# Reading an antibody interface with KhpA

An arginine on a loop of the bacterial RNA-binding protein KhpA sits among acidic and aromatic side chains of the antibody Fv examined here. The site also includes a helix and a loop between strands.

Target sequence: MKEFVEYVARALVDNPDRVQVMETERSGALVLELSVDPSDFGKVIGKQGRVCSAIRALLSCAAGKLGRRVVLNILEPPDGRRAAGEDVAPHEEPAPQA

Starting design: VH: QVQLVQSGAEVKKPGASVKVSCKGSGYTSTEDYTHWVRQAPGQRLEWIGEIDMQFGGDRYNQKFKGRVTLTVDISASTAYMELSSLRSEDTAVYYCARDSGFEIYLEIWGQGTLVTVSS VL: DVVMTQSPLSLPVTPGEPASISCRSSQSLLDSSGEELLNWYLQKPGQSPQLLIYGASNRFSGVPDRFSGSGSGTDFTLKISRVEAEDVGVYYCMQTQDSTLTFGQGTKVEIK

The two are predicted to dock like this:
Amino acid sequence: MKEFVEYVARALVDNPDRVQVMETERSGALVLELSVDPSDFGKVIGKQGRVCSAIRALLSCAAGKLGRRVVLNILEPPDGRRAAGEDVAPHEEPAPQA
Amino acid sequence: QVQLVQSGAEVKKPGASVKVSCKGSGYTSTEDYTHWVRQAPGQRLEWIGEIDMQFGGDRYNQKFKGRVTLTVDISASTAYMELSSLRSEDTAVYYCARDSGFEIYLEIWGQGTLVTVSS
Amino acid sequence: DVVMTQSPLSLPVTPGEPASISCRSSQSLLDSSGEELLNWYLQKPGQSPQLLIYGASNRFSGVPDRFSGSGSGTDFTLKISRVEAEDVGVYYCMQTQDSTLTFGQGTKVEIK
């Protein structure tokens, strides 16, 4: 599942070499943490969160093959970009479950 | 108050199928999972599987794979369990239960549905 | 599958006295975040199961403080400090560490 998220994220962003996916196990779930270049964060979230929701839907459907839950966390960039461009649509980061 | 209401008791012949529904009422999280657990008379609780109430992803106890299908009507907050090729050993009370996130603890349970399989 | 073994299977108690229920798993229930993936449920006569304890030691909302859970790894204990008549029923441990969730055999607590 890590490779799947990497593939999709790299296809969506302007900086594919900055895409990283960390795979860990927590509370019986497979947790995927996606990191992208800060300028690409909105591309993996999508308008109204539609892109990340689509990725989460596919991961949810794959859960039966893996025998566990799959949770996608998309890491927020640590920059102060909000002060410069706050008219961007609100962050719609779904709750951390697949 | 969040509640899970299950469909009524069923009597089936061996080889038939049964479909049990589990409807959530009151407020529920959009990130719930519905579990199915059964209890044969005098036996322990047995986990059957779970389904993602938001995205429909399902997983199963391998003991039941091939005979059980979990589905969800997301907009109606209703989960379904269908068990096929019924045997007398499938006579049990079938429960649905929900958890709300990362940790799997079954915080809300339906009232149970008795399924009786007799020749 | 992870095998869950409870003892005793039957526990007659005198009202007001403590009760202790053991649960052993066939493998460690500790996850990589340090959490013990063990829950306790009570099924009162004629009722659905209800959650008592999650994460081995955390009381669920509304559960009286006479219930406490402890243990780690493969050995877990549920204690009732002073049994009341409403506490009768069958107690189950359940593990969530494995991909298939499994329950113990149950411990029937009854007033003698």

All structures and outcomes here come from computational prediction, and none is measured. Binder residues are called heavy or light, and numbering is sequential along each chain. Each candidate changes the best design so far, and a substitution is carried forward only where stated.

## Heavy glycine 57 to tyrosine

What does a bulky ring do in CDR-H2, beside the target helix?

Prediction: Binding is expected to weaken greatly. The backbone of heavy Gly57 hydrogen-bonds to target Ser60. The tyrosine candidate cannot be placed reliably, so crowding against the helix is only an inference.

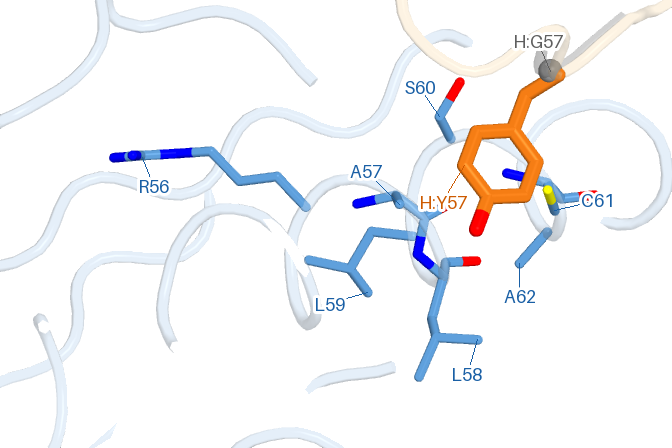
Heavy glycine 57 (gray) to tyrosine (orange), overlaid on the earlier pose, with target Arg56 through Ala62 in blue. In every panel, a dashed line is a polar contact in that particular model; only those that persist from model to model count as bonds in the text.

## Light aspartate 31 to asparagine

How does removing a charge from CDR-L1 affect binding?

Prediction: The candidate is predicted to bind more tightly and becomes the best design so far. Light Asp31 hydrogen-bonds to the backbone of target Ser27, whereas asparagine rests against target Glu25. New hydrogen bonds link light Ser32 to target Glu25 and light Glu35 to the target Ser27 backbone. Less repulsion near the target's glutamate may explain the gain.

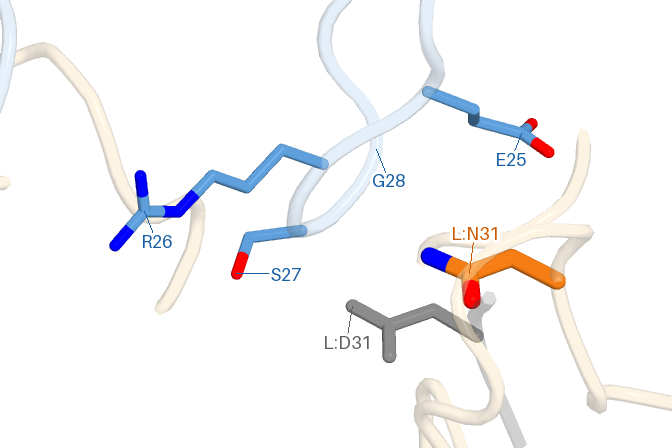
Light aspartate 31 to asparagine, with target Glu25 through Gly28.

## Heavy glycine 57 to serine

How does a small side chain fare at this CDR-H2 position?

Prediction: Serine is predicted to weaken binding sharply. In place of glycine's backbone hydrogen bond to target Ser60, it lies against that residue and bonds to its backbone. These contacts do not explain the loss. With tyrosine also disfavored, the loop may need glycine's compactness or unusual backbone angles.

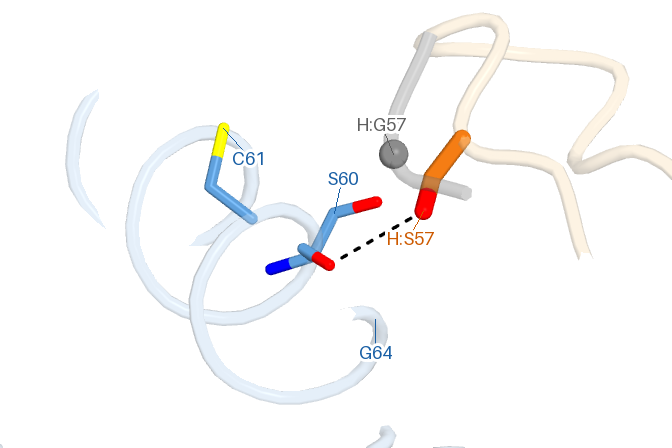
Heavy glycine 57 to serine, with target Ser60, Cys61 and Gly64.

## Light serine 32 to arginine

What follows from adding a positive charge to CDR-L1?

Prediction: Modelled binding stays about the same. Light Ser32 hydrogen-bonds to target Glu25. Arginine keeps the backbone bond and forms salt bridges with target Glu23 and Glu25. The cost of ordering and desolvating a long, charged side chain may cancel their benefit.

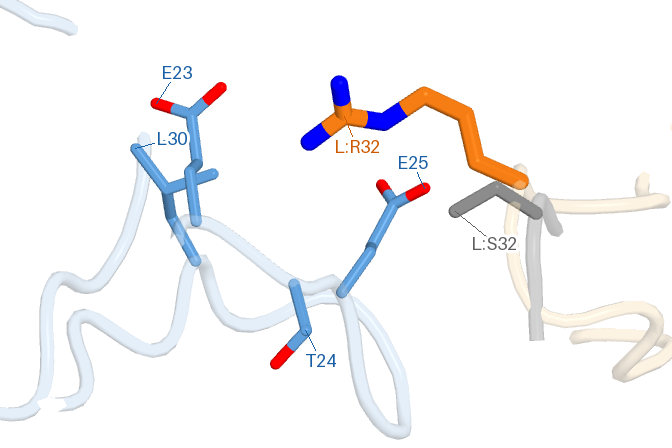
Light serine 32 to arginine, with target Glu23, Thr24 and Glu25.

## Heavy aspartate 99 to threonine

What happens when this CDR-H3 acid becomes neutral?

Prediction: The candidate is predicted to bind more weakly. Heavy Asp99 forms a salt bridge with target Arg69, which threonine hardly reaches. Losing that charge pair probably outweighs heavy Glu103 exchanging packing for a hydrogen bond at target Ser27.

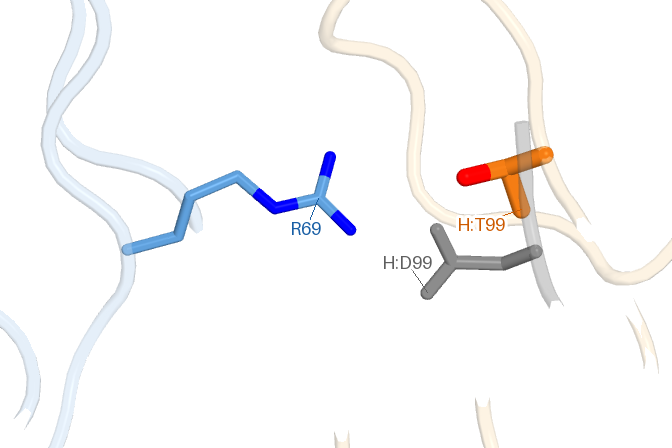
Heavy aspartate 99 to threonine, with target Arg69.

## Heavy isoleucine 104 to glycine

What comes of removing this CDR-H3 side chain?

Prediction: Weaker binding is predicted. Heavy Ile104 lies against target Gly28 and Arg69, while glycine only grazes target Ser27 and Arg69. Contacts gained by heavy Arg59 and Glu103 apparently cannot replace the lost packing.

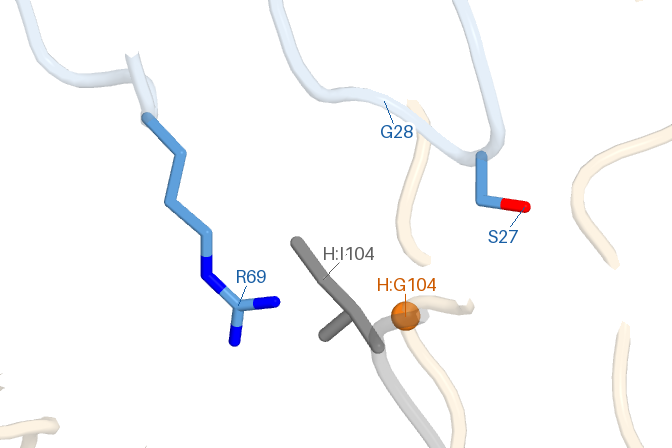
Heavy isoleucine 104 to glycine, with target Ser27, Gly28 and Arg69.

## Heavy phenylalanine 102 to histidine

How does a smaller, polar ring perform in CDR-H3?

Prediction: The substitution is predicted to strengthen binding and is carried forward. Heavy Phe102 packs against target Arg26 and Val71, whereas histidine only brushes target Arg26, Ser27 and Arg69. These contacts do not account for the gain, though histidine may better suit such polar surroundings.

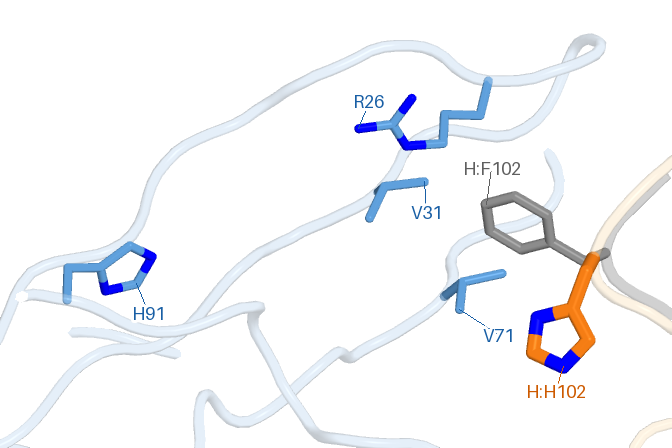
Heavy phenylalanine 102 to histidine, with target Arg26, Val31, Val71 and His91.

## Heavy aspartate 58 to threonine

What does a neutral, branched residue do here in CDR-H2?

Prediction: Computed binding is essentially unchanged. Heavy Asp58 scarcely meets target Gly64. With threonine, their backbones hydrogen-bond and heavy Arg59 settles against target Gly67, so added contacts need not bring an advantage.

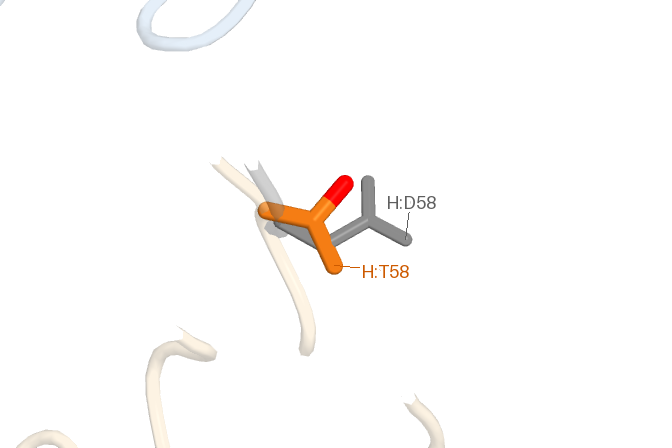
Heavy aspartate 58 to threonine, with the earlier binder overlaid on the new pose and no target residue near enough to draw.

## Heavy glycine 56 to leucine

How does CDR-H2 respond to an added hydrophobic side chain?

Prediction: Leucine is predicted to weaken binding. Either residue makes only marginal contact with target Ser60. However, heavy Phe55 loses its packing there, and heavy Ile104 loses a backbone hydrogen bond to target Ser27, suggesting a shift in the overall fit.

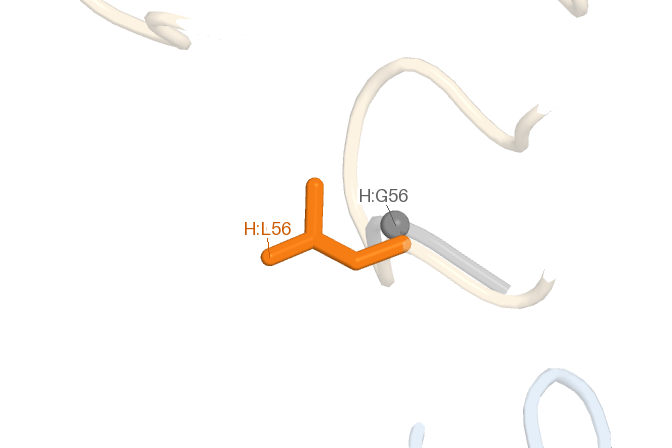
Heavy glycine 56 to leucine, with no target residue near enough to draw.

## Heavy tyrosine 33 to phenylalanine

What is the effect of removing this CDR-H1 hydroxyl?

Prediction: The candidate is predicted to bind about equally well. Both rings rest against target Arg69, so the hydroxyl appears dispensable. Heavy Gly101 loses its backbone hydrogen bond to that arginine without evident cost.

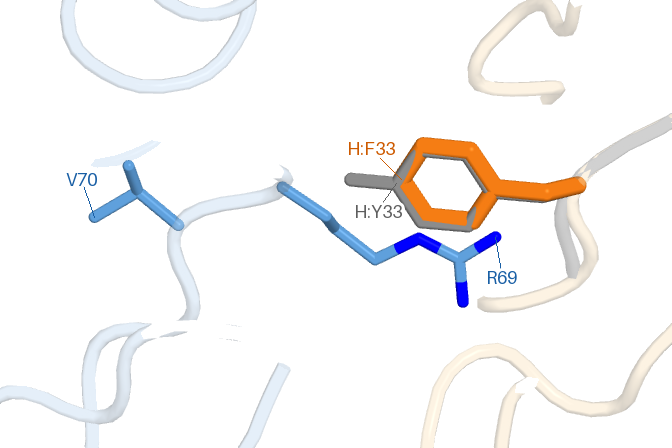
Heavy tyrosine 33 to phenylalanine, with target Arg69 and Val70.

## Heavy tyrosine 33 to threonine

What if the same position has a hydroxyl but no ring?

Prediction: Binding is predicted to weaken. Threonine, like tyrosine, packs against target Arg69, so contact alone does not explain the difference. An aromatic face may offer the arginine broader support or a cation–π interaction.

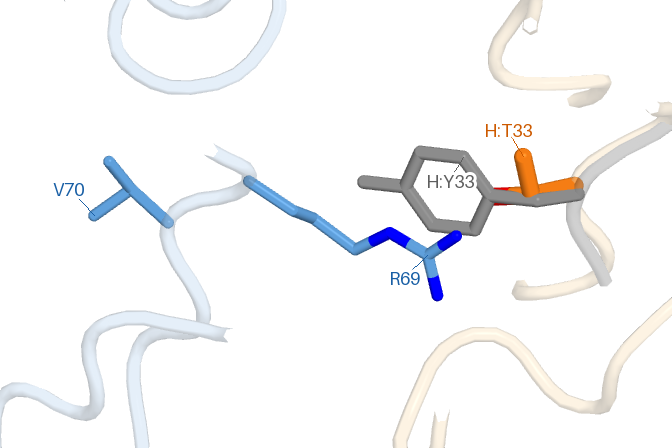
Heavy tyrosine 33 to threonine, with target Arg69 and Val70.

## Heavy isoleucine 104 to leucine

Does the branching of this CDR-H3 side chain matter?

Prediction: Little change in binding is expected. Leucine retains the backbone hydrogen bond to target Ser27 and packing against target Gly28 and Arg69, though not against the serine. Together with the glycine result, this suggests that bulk matters more than exact shape.

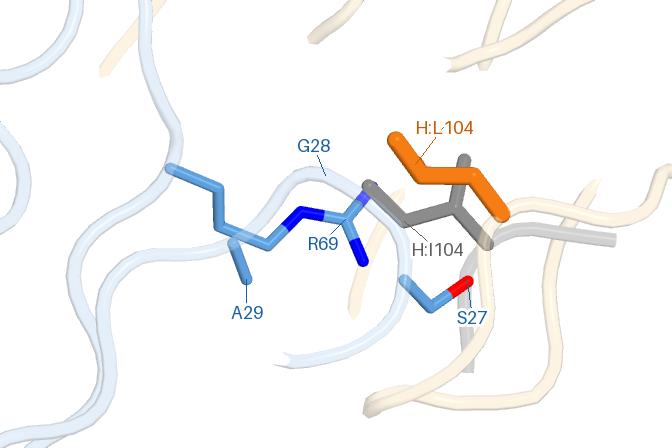
Heavy isoleucine 104 to leucine, with target Ser27, Gly28, Ala29 and Arg69.

## Light glutamate 35 to aspartate

What does shortening this CDR-L1 acid do?

Prediction: The candidate is predicted to bind more weakly. Light Glu35 lies along target Arg26 and hydrogen-bonds to the backbone of target Ser27. Aspartate keeps the charge but only skims this stretch, so reach seems important.

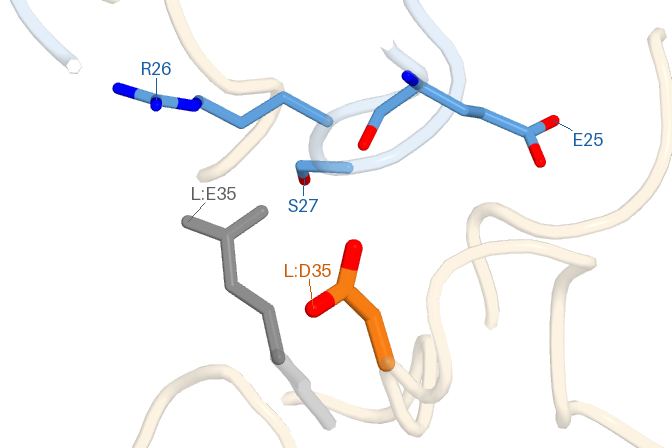
Light glutamate 35 to aspartate, with target Glu25, Arg26 and Ser27.

## Light threonine 96 to tyrosine

How does a large aromatic residue fare in CDR-L3?

Prediction: Tyrosine is predicted to strengthen binding and joins the best design so far. Light Thr96 hardly contacts target Ser27 and Gly28. Tyrosine packs against the serine, plausibly filling space that threonine leaves open.

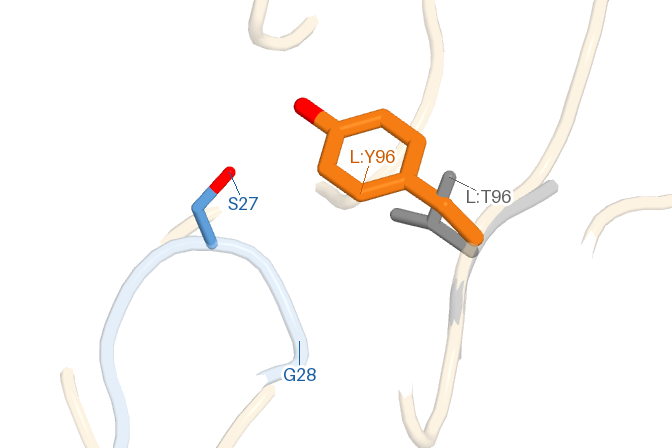
Light threonine 96 to tyrosine, with target Ser27 and Gly28.

## Light tyrosine 96 to asparagine

What happens when an amide replaces that ring?

Prediction: Modelled binding holds roughly steady, and tyrosine stays. Asparagine trades packing against target Ser27 for hydrogen bonds to its side chain and backbone. Heavy Ile104 gains contact with target Ala29, while heavy His102 loses a hydrogen bond it now makes to target Arg26. Either way of engaging the serine seems to serve.

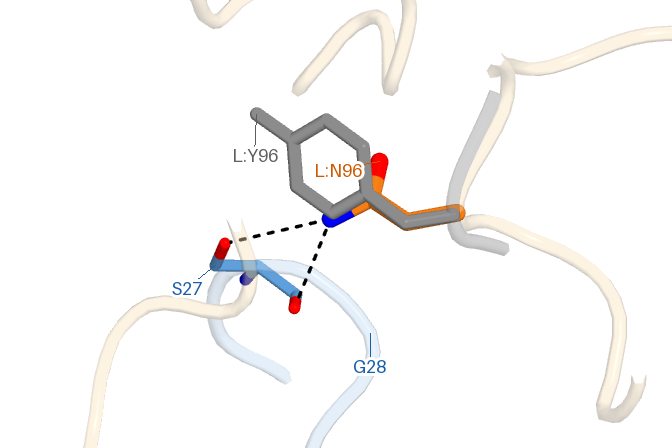
Light tyrosine 96 to asparagine, with target Ser27 and Gly28.

## Heavy glutamate 50 to aspartate

What does shortening this CDR-H2 acid do?

Prediction: Binding is predicted to remain similar. Both acids form a salt bridge with target Arg69, which may be enough, even though heavy Arg59 ends up near that like charge and loses its hydrogen bond to the backbone of target Gly67.

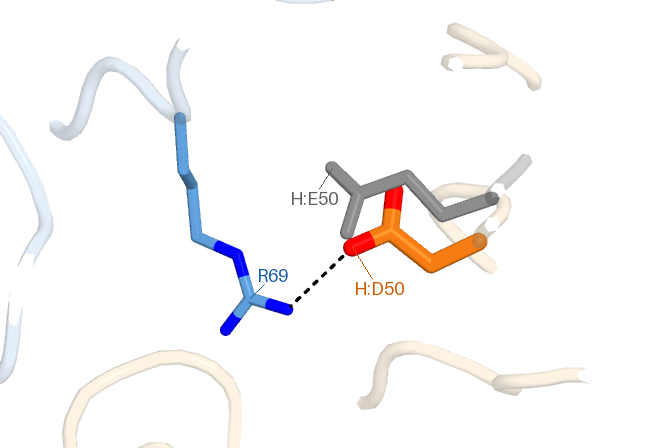
Heavy glutamate 50 to aspartate, with target Arg69.

## Light serine 99 to glutamine

How does a longer polar side chain behave in CDR-L3?

Prediction: Glutamine is predicted to weaken binding. Light Ser99 hydrogen-bonds to the backbones of target Gly28 and Arg69 and nestles against target Arg68 and Arg69. Glutamine lies against target Gly67 and Arg68 without those bonds, perhaps being too long to make them. Light Glu35 also loses its packing against target Arg26.

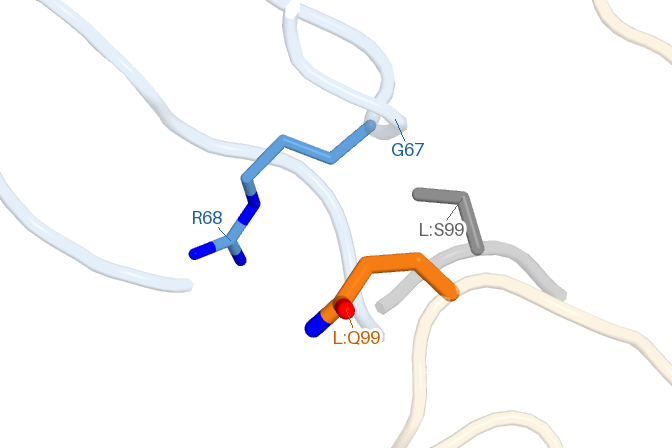
Light serine 99 to glutamine, with target Gly67 and Arg68 and the earlier binder overlaid on the new pose.

## The resulting design

The best design overall combines light aspartate 31 to asparagine, heavy phenylalanine 102 to histidine and light threonine 96 to tyrosine. It is predicted to bind far more tightly than the start, and its interface is modelled with confidence.

Final design: VH: QVQLVQSGAEVKKPGASVKVSCKGSGYTSTEDYTHWVRQAPGQRLEWIGEIDMQFGGDRYNQKFKGRVTLTVDISASTAYMELSSLRSEDTAVYYCARDSGHEIYLEIWGQGTLVTVSS VL: DVVMTQSPLSLPVTPGEPASISCRSSQSLLNSSGEELLNWYLQKPGQSPQLLIYGASNRFSGVPDRFSGSGSGTDFTLKISRVEAEDVGVYYCMQYQDSTLTFGQGTKVEIK

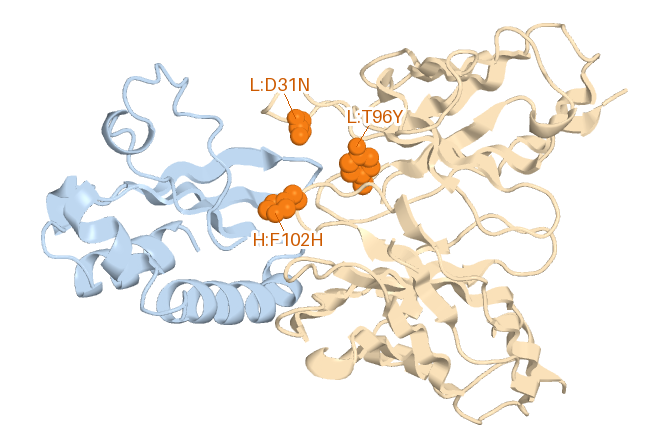
The whole final complex, with the target pale blue, the binder pale orange and side chains that differ from the start as orange spheres.

## What KhpA wants from a binder

Around target Arg69, the predictions favor aspartate at heavy 99, either acid at heavy 50, an aromatic ring at heavy 33 and isoleucine or leucine at heavy 104.

Along target Glu25 to Gly28, they favor neutral asparagine at light 31, glutamate's reach at light 35, histidine over phenylalanine at heavy 102, and tyrosine or asparagine at light 96. A small serine at light 99 links this stretch to the backbone of target Arg69.

Beside target Ser60 on the helix, they favor glycine at heavy 56 and especially heavy 57. They argue against adding side chains there, removing the charge or packing around target Arg69, shortening light Glu35 or lengthening light Ser99.